# Side-chain edits in a minibinder against a Bacteroidota sorting-domain protein

The target was a Bacteroidota protein containing a Por secretion system C-terminal sorting domain, and the sequence used may represent a single domain of it. Its binding site consisted of β-strands and adjoining loops, with a mixture of aromatic, basic and small side chains.

Target sequence: MKTFIFATAIAMMLSISLQASTGGKTGTMKAKVHIFQTNTESVDVYVAKIPGQLVKVTICSASGTPLMKTRIKKQGSRYLRYHLNGLPAGSYDVLVEQNGEVISEMKIQK

Starting minibinder, 67 residues: QSPPQFVNISDEEIRELLRKRAPEYADSARGIYTERFDDRLGVYFLDAKDQPNALIFNAKTGELLIQ

A model of the two together, with the target as the first chain:
Amino acid sequence: MKTFIFATAIAMMLSISLQASTGGKTGTMKAKVHIFQTNTESVDVYVAKIPGQLVKVTICSASGTPLMKTRIKKQGSRYLRYHLNGLPAGSYDVLVEQNGEVISEMKIQK
Amino acid sequence: QSPPQFVNISDEEIRELLRKRAPEYADSARGIYTERFDDRLGVYFLDAKDQPNALIFNAKTGELLIQ
């Protein structure tokens, strides 16, 4: 029985780096994040960061159960698209963390 | 497997877009990286305080959608 783990993260990642000369401030910079729900079946996450900053994106059920995790560390800024087609209708949370702290979050409706 | 497609937009074109839609970043943005997906243009950069930032524009109209 397939119940709750059909979220497919199709990460359309572009292999690109910010200028390496700016990477010396990796430990103190806060990533900038935008989350949108483009429709009931897709959510987009844009992350601005420099290479080396660890950012984690987690999609959770309404009860808080993590369903999908993505780590971004060595690459700089990137775009992620999550497809929700295999999930039951309902509410989900998108959480974005840096250094163990939630820096962005959004409730989405499927 | 092919790599994602990029729209090659010059720094000059991006700075003109910033001057029009987000002038506070137009002269200070550094390390500009752009990517286009569907009708959205993501513009990533370091601001005057060396903090990462991202602006999302409508790629067809140039309207600033998210700041």

All structures and binding effects described here were inferred by computation, and none was measured. Each variant was made from, and compared with, the best design up to that point, called the parent.

## Strand 2 and the loop before strand 1

Y44A shortened a tyrosine in binder strand 2 that had rested against target V47, A48 and S77. Taken alone, the edit was predicted to give much tighter binding than the starting design, and it was carried forward. The alanine kept the contact with target A48 and made a backbone hydrogen bond to target Y46. The pose shifted, bringing binder Y33 against target P51 and G76, and binder E35 against target R78. The bulky ring had probably kept the two backbones from approaching closely.

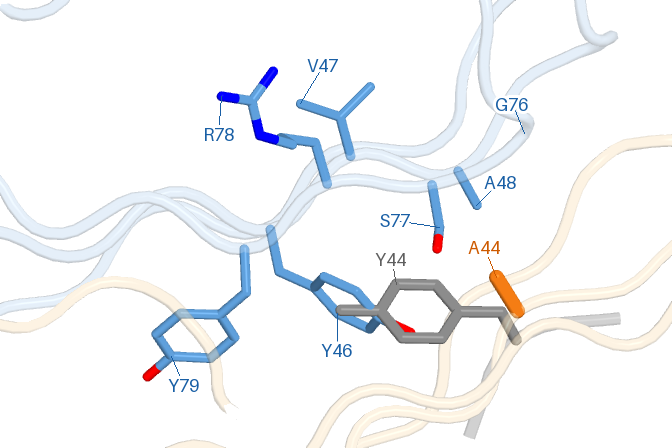
Y44A is shown with target Y46, V47, A48 and G76 to Y79, with the old side chain in gray, the new one in orange and target residues in blue. In every panel, a dashed line is a polar contact in that particular model; only those that persist from model to model count as bonds in the text.

R30G removed the side chain of a binder loop arginine that had no consistent target contact. The model expected binding to hold, and the parent was retained. The glycine only grazed target L18. In a shifted pose, binder P52 reached target I50, while binder Y33 left target P51 and binder L46 left target I50. The arginine appeared to contribute little.

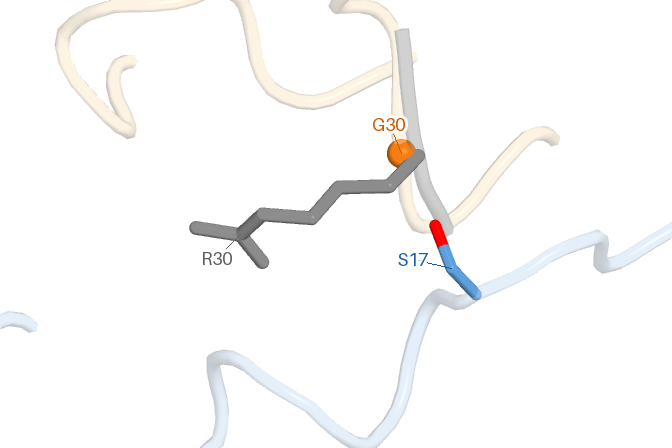
R30G is shown near target S17, with the parent superposed on the variant's pose.

## Strand 3 and the C-terminal loop

I66R placed a charge in the binder's C-terminal loop, where isoleucine had lain against target H34 and F36. The variant was predicted to keep roughly the parent's affinity and was not adopted. Arginine touched the same rings, possibly because its long aliphatic stem could stand in for isoleucine. The pose moved, adding contacts at binder P52 and I56 and removing others at binder Y33 and E35.

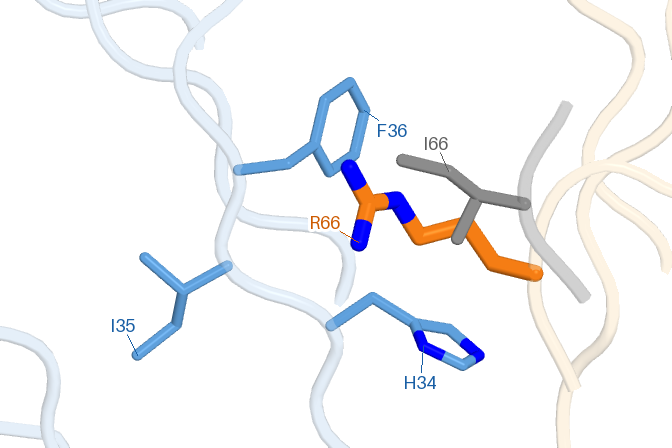
I66R is shown with target H34, I35 and F36.

I56S put a small polar residue in binder strand 3, replacing an isoleucine seated on target F36 and Y46. In the prediction, the edit made the design bind far worse, and it was discarded. The variant could not be placed reliably on the target, so its contacts could not be read. Serine presumably lacked the nonpolar bulk needed to cover these aromatic rings.

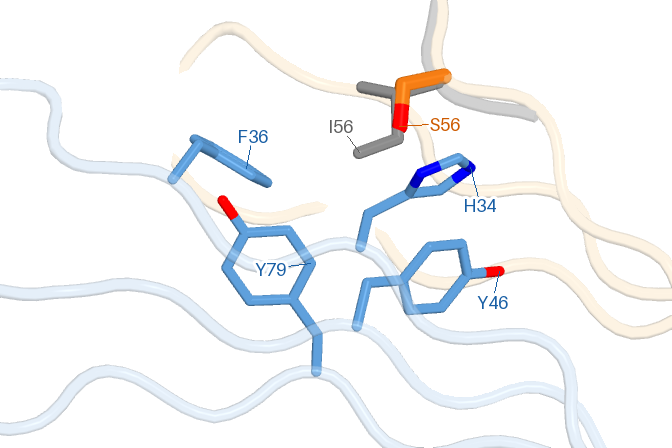
I56S is shown with target H34, F36, Y46 and Y79, with the variant superposed on the parent's pose.

N53I changed another binder strand 3 residue, an asparagine in marginal contact with target K32 and A48. On its own, the edit was expected to leave binding about as tight as the parent's, and it was not kept. The isoleucine merely brushed target A48, suggesting that this position was too peripheral for added hydrophobic surface to matter.

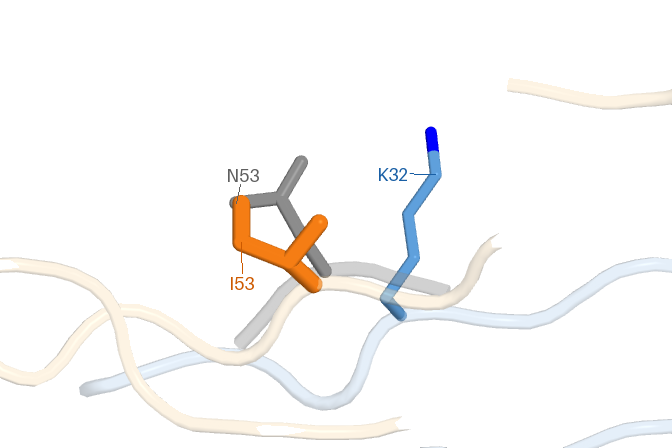
N53I is shown beside target K32.

## Strand 1 and the terminal loops

Y33E replaced a tyrosine in binder strand 1 that had leaned on target P51 and G76. For this edit, the model expected binding to rise, and the variant became the parent. The glutamate stayed against target G76 and hydrogen-bonded to the backbone of G76 and S77, as well as to the S77 side chain. Binder E35 lost its contact with target R78. A carboxylate accepts hydrogen bonds readily from backbone amides and hydroxyls, which probably suited this stretch better than an aromatic ring did.

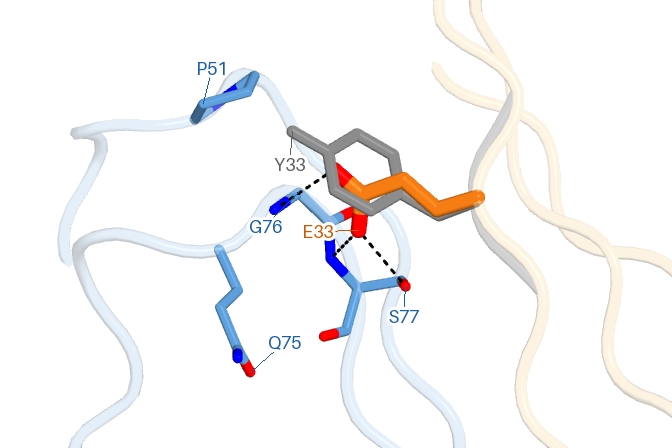
Y33E is shown with target P51, Q75, G76 and S77.

F6K introduced lysine into the binder's N-terminal loop, where phenylalanine had made no lasting target contact. Predicted affinity stayed near that of the parent, which remained in place. The lysine hydrogen-bonded to the backbone and side chain of target S77, and a change of pose brought binder P4 onto target Y79. The new bonds may have done little more than replace bonds to water.

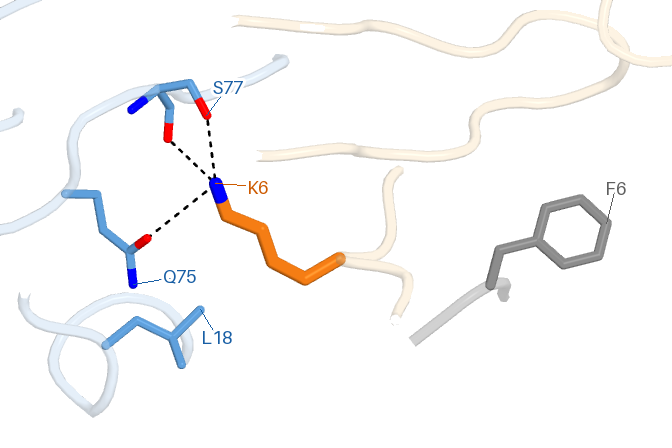
F6K is shown with target L18, Q75 and S77, with the parent superposed on the variant's pose.

I66A trimmed the binder loop isoleucine that touched target H34 and F36. As modelled, the design bound much as before, and the edit was not retained. The pose shifted, and alanine reached only target H34. Together with I66R, this suggested that neither a large nor an uncharged side chain was essential here.

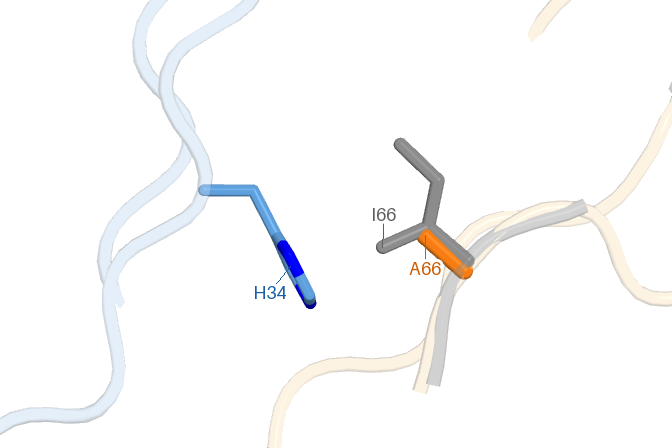
I66A is shown beside target H34, with the parent overlaid on the variant's pose.

E16K/F37G combined a charge reversal in binder helix 1, at a residue without stable target contact, with removal of a strand 1 ring that lay on target Y79 and R81. Taken together, the edits were predicted to weaken binding, and neither was kept. Neither new residue engaged the target steadily. In the shifted pose, binder E35 regained target R78, while binder R40 lost a salt bridge to target D44, a hydrogen bond to Y79 and a like-charge approach to R81. Glycine may have loosened the strand, although its effect could not be separated from that of E16K.

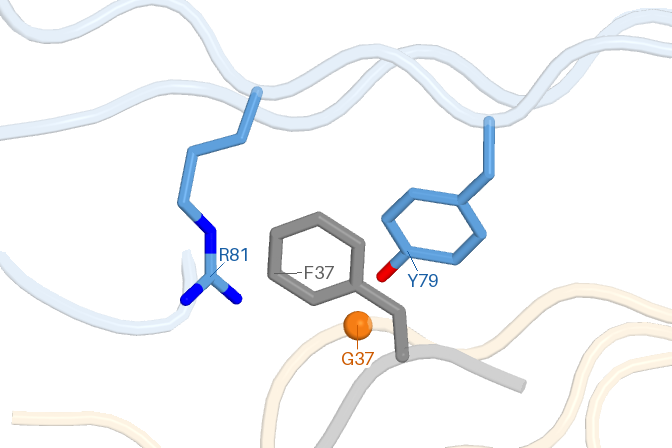
F37G, from the E16K/F37G variant, is shown with target Y79 and R81.

F6K/F37A again replaced the binder's unengaged loop phenylalanine with lysine, this time with alanine in place of the ring on target Y79 and R81. The model expected binding to rise, and both edits were carried forward. Binder A37 still touched target Y79, and binder K6 bonded to target S77. Binder P4 settled against target Y79 and R81, and binder S2 gained a backbone hydrogen bond to R81, although binder R40 lost its bond to Y79. Because F6K alone had been neutral on the same parent, F37A appeared to make the difference, at least with lysine present. Alanine may have left room for the N-terminal loop while supporting the strand better than glycine.

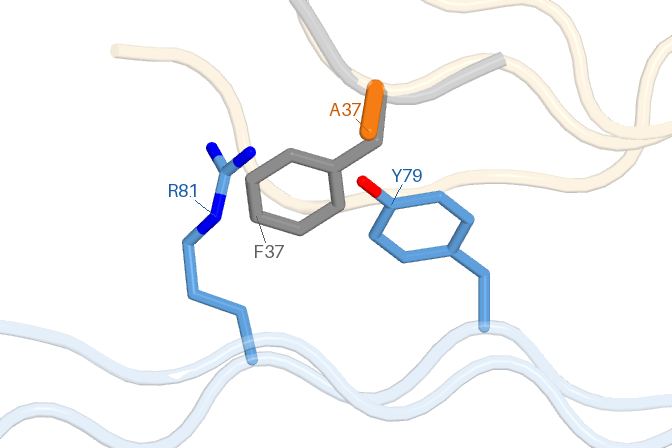
F37A, from the F6K/F37A variant, is shown with target Y79 and R81, with the parent superposed on the variant's pose.

## The N-terminal loop and strands 1 and 2

P4A replaced the binder proline that now sat against target Y79 and R81. The variant was predicted to lose affinity and was set aside. Alanine retained only the Y79 contact. Binder E33 also lost its close fit against target S77, as did binder A44 against target A48. The proline ring probably supplied both contact surface and a restrained loop backbone.

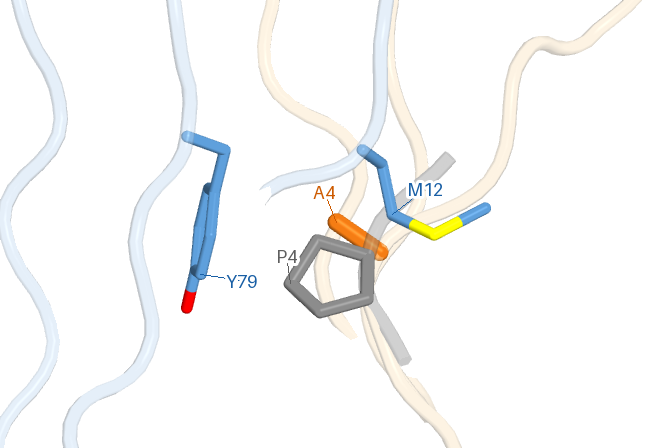
P4A is shown with target M12 and Y79, with the parent overlaid on the variant's pose.

S2K lengthened the binder residue that made a backbone hydrogen bond with target R81. The edit made no appreciable difference to computed binding, and serine was retained. The lysine had only a glancing contact with R81, so the hydrogen bond, close to the chain end, was probably of little value by itself.

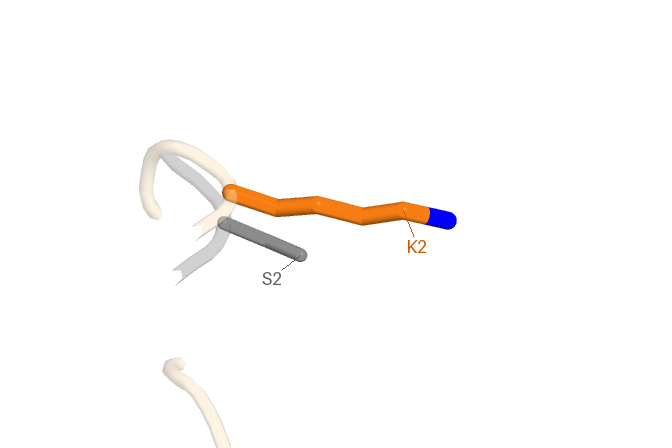
S2K is shown with no target residue near enough to be drawn.

A37I put a branched side chain in binder strand 1, where alanine touched target Y79. By itself, the edit was expected to give looser binding than the parent's, and it was rejected. Isoleucine contacted both target Y79 and R81, but binder S2 lost its bond to R81 and binder A44 lost contact with target A48. This fitted the inference that bulk at position 37 interfered with the seating of other parts of the binder.

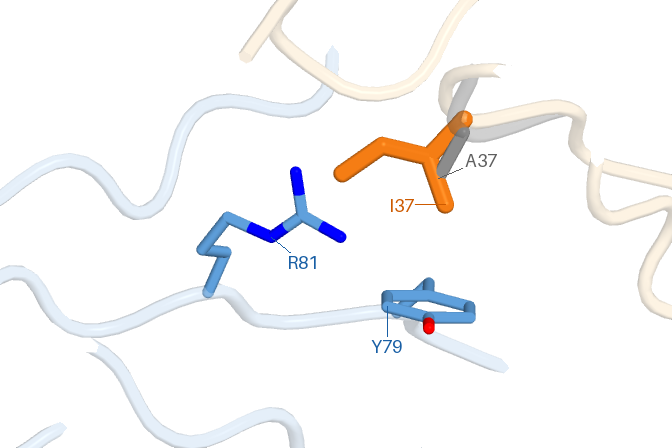
A37I is shown with target Y79 and R81, with the parent superposed on the variant's pose.

A37F/V43R restored phenylalanine in place of the binder alanine on target Y79 and replaced a strand 2 valine that made a backbone hydrogen bond to target Y46. For this pair, the model expected binding to fall, and the parent stood. Binder F37 covered target Y79 and R81, and binder R43 kept the backbone bond. Binder I32 and E35 gained contacts, but binder S2 and P4 lost target R81, and binder K6 lost a hydrogen bond to target S77. The ring may have displaced the N-terminal loop, though V43R could also have contributed.

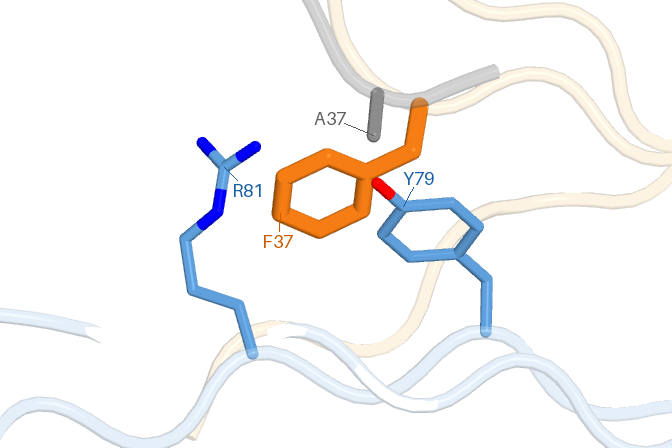
A37F, from the A37F/V43R variant, is shown with target Y79 and R81.

P4Q exchanged the binder proline on target Y79 and R81 for a flexible polar residue. The variant lost predicted affinity and was not adopted. Glutamine lay against target Y79 and hydrogen-bonded to its backbone, but no longer reached R81, and binder S2, K6 and E33 all lost contacts. As with P4A, the likely cost was the loss of proline's shape and rigidity.

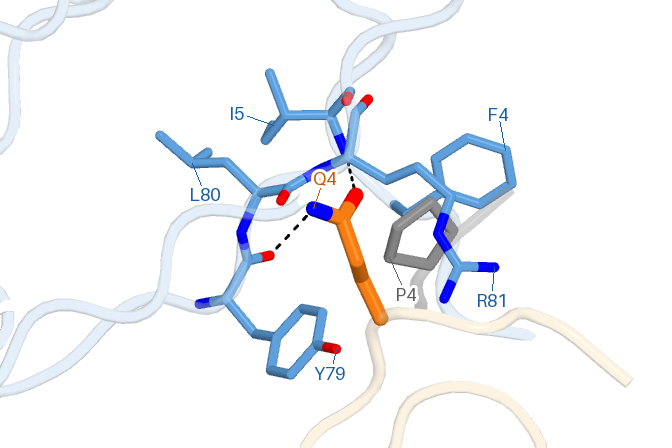
P4Q is shown with target F4, I5, Y79, L80 and R81.

V43W enlarged the binder strand 2 valine that was bonded through the backbone to target Y46. According to the model, the edit made the design bind worse, so valine stayed. The backbone bond persisted and new contacts formed elsewhere, but binder E33, P52 and A54 no longer fitted against target S77, A48 and K32, respectively. Valine favors strand geometry, and a larger residue may have disturbed the fit of the sheet, a reading also compatible with A37F/V43R.

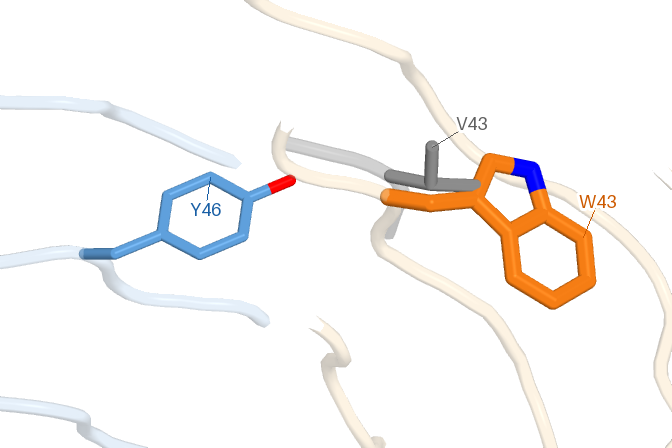
V43W is shown beside target Y46.

S2E placed a negative charge at the binder serine that shared a backbone hydrogen bond with target R81. Taken alone, it was predicted to leave binding about as tight as the parent's, and it was not carried forward. Glutamate only skimmed R81 and formed no salt bridge. The similar results with lysine and glutamate suggested that charge mattered little here.

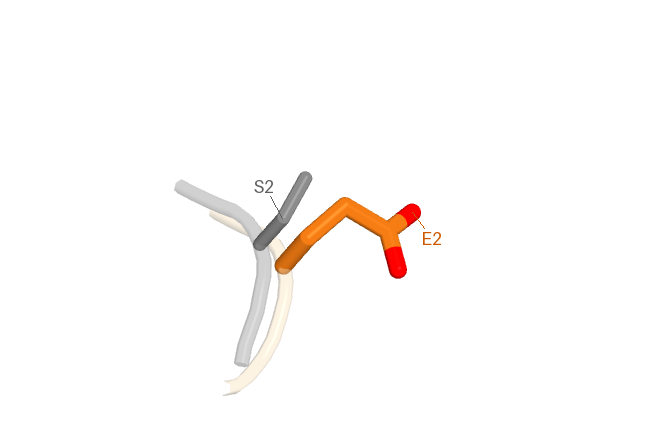
S2E is shown without target residues, as none lay close enough to draw.

E33L/D38L replaced two acidic binder residues with leucine. E33 in strand 1 had hydrogen-bonded to target G76 and S77, and D38 in the following loop had formed a salt bridge with target R81. The model expected binding to fall sharply, and the variant was discarded. Binder L33 kept only nonpolar contact with G76, and binder L38 scarcely reached R81. The pose shifted, and binder S2 and P4 lost their contacts while binder P52 gained target I50. The loss of polar pairing was the probable cause, but the share due to each edit was unresolved.

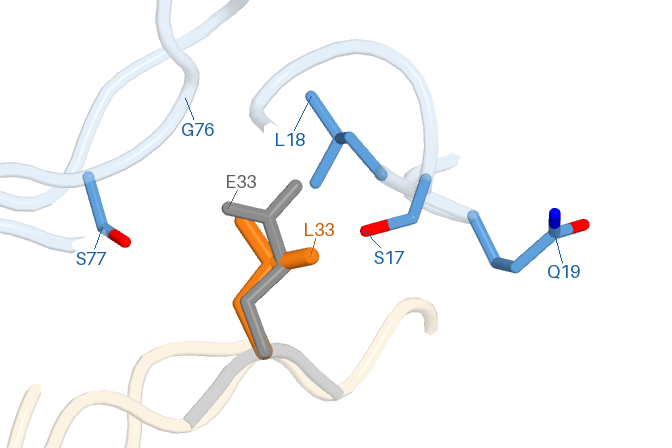
E33L, from the E33L/D38L variant, is shown with target S17, L18, Q19, G76 and S77, with the parent superposed on the variant's pose.

## The interface as a whole

The best design carried F6K/Y33E/F37A/Y44A and was predicted to bind far better than the starting design, with a confidently modelled interface.

Final sequence: QSPPQKVNISDEEIRELLRKRAPEYADSARGIETERADDRLGVAFLDAKDQPNALIFNAKTGELLIQ

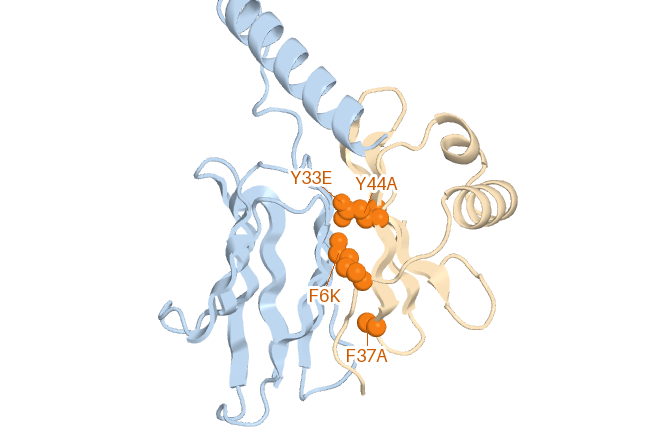
The final complex is shown with the target in pale blue, the binder in pale orange and the side chains changed by F6K/Y33E/F37A/Y44A as orange spheres.

The predictions favored a binder whose residues 42 to 44 formed backbone hydrogen bonds with target Y46, with a small alanine at 44 and valine at 43. They favored hydrophobic isoleucine at binder position 56, over target H34, F36 and Y46, and a hydrogen-bonding glutamate at 33, against target G76 and S77. Around target Y79 and R81, the preferred binder combined alanine at 37 with proline at 4. Lysine at 6 and the salt-bridging aspartate at 38 accompanied this arrangement, although neither was shown to help alone. Binder positions 2, 30, 53 and 66 tolerated the substitutions tried.

The predictions argued against bulky side chains at binder positions 37, 43 and 44, a small polar residue at 56, and replacement of the proline at 4. On the evidence of paired edits only, they also disfavored glycine at 37 and leucines in place of the acids at 33 and 38.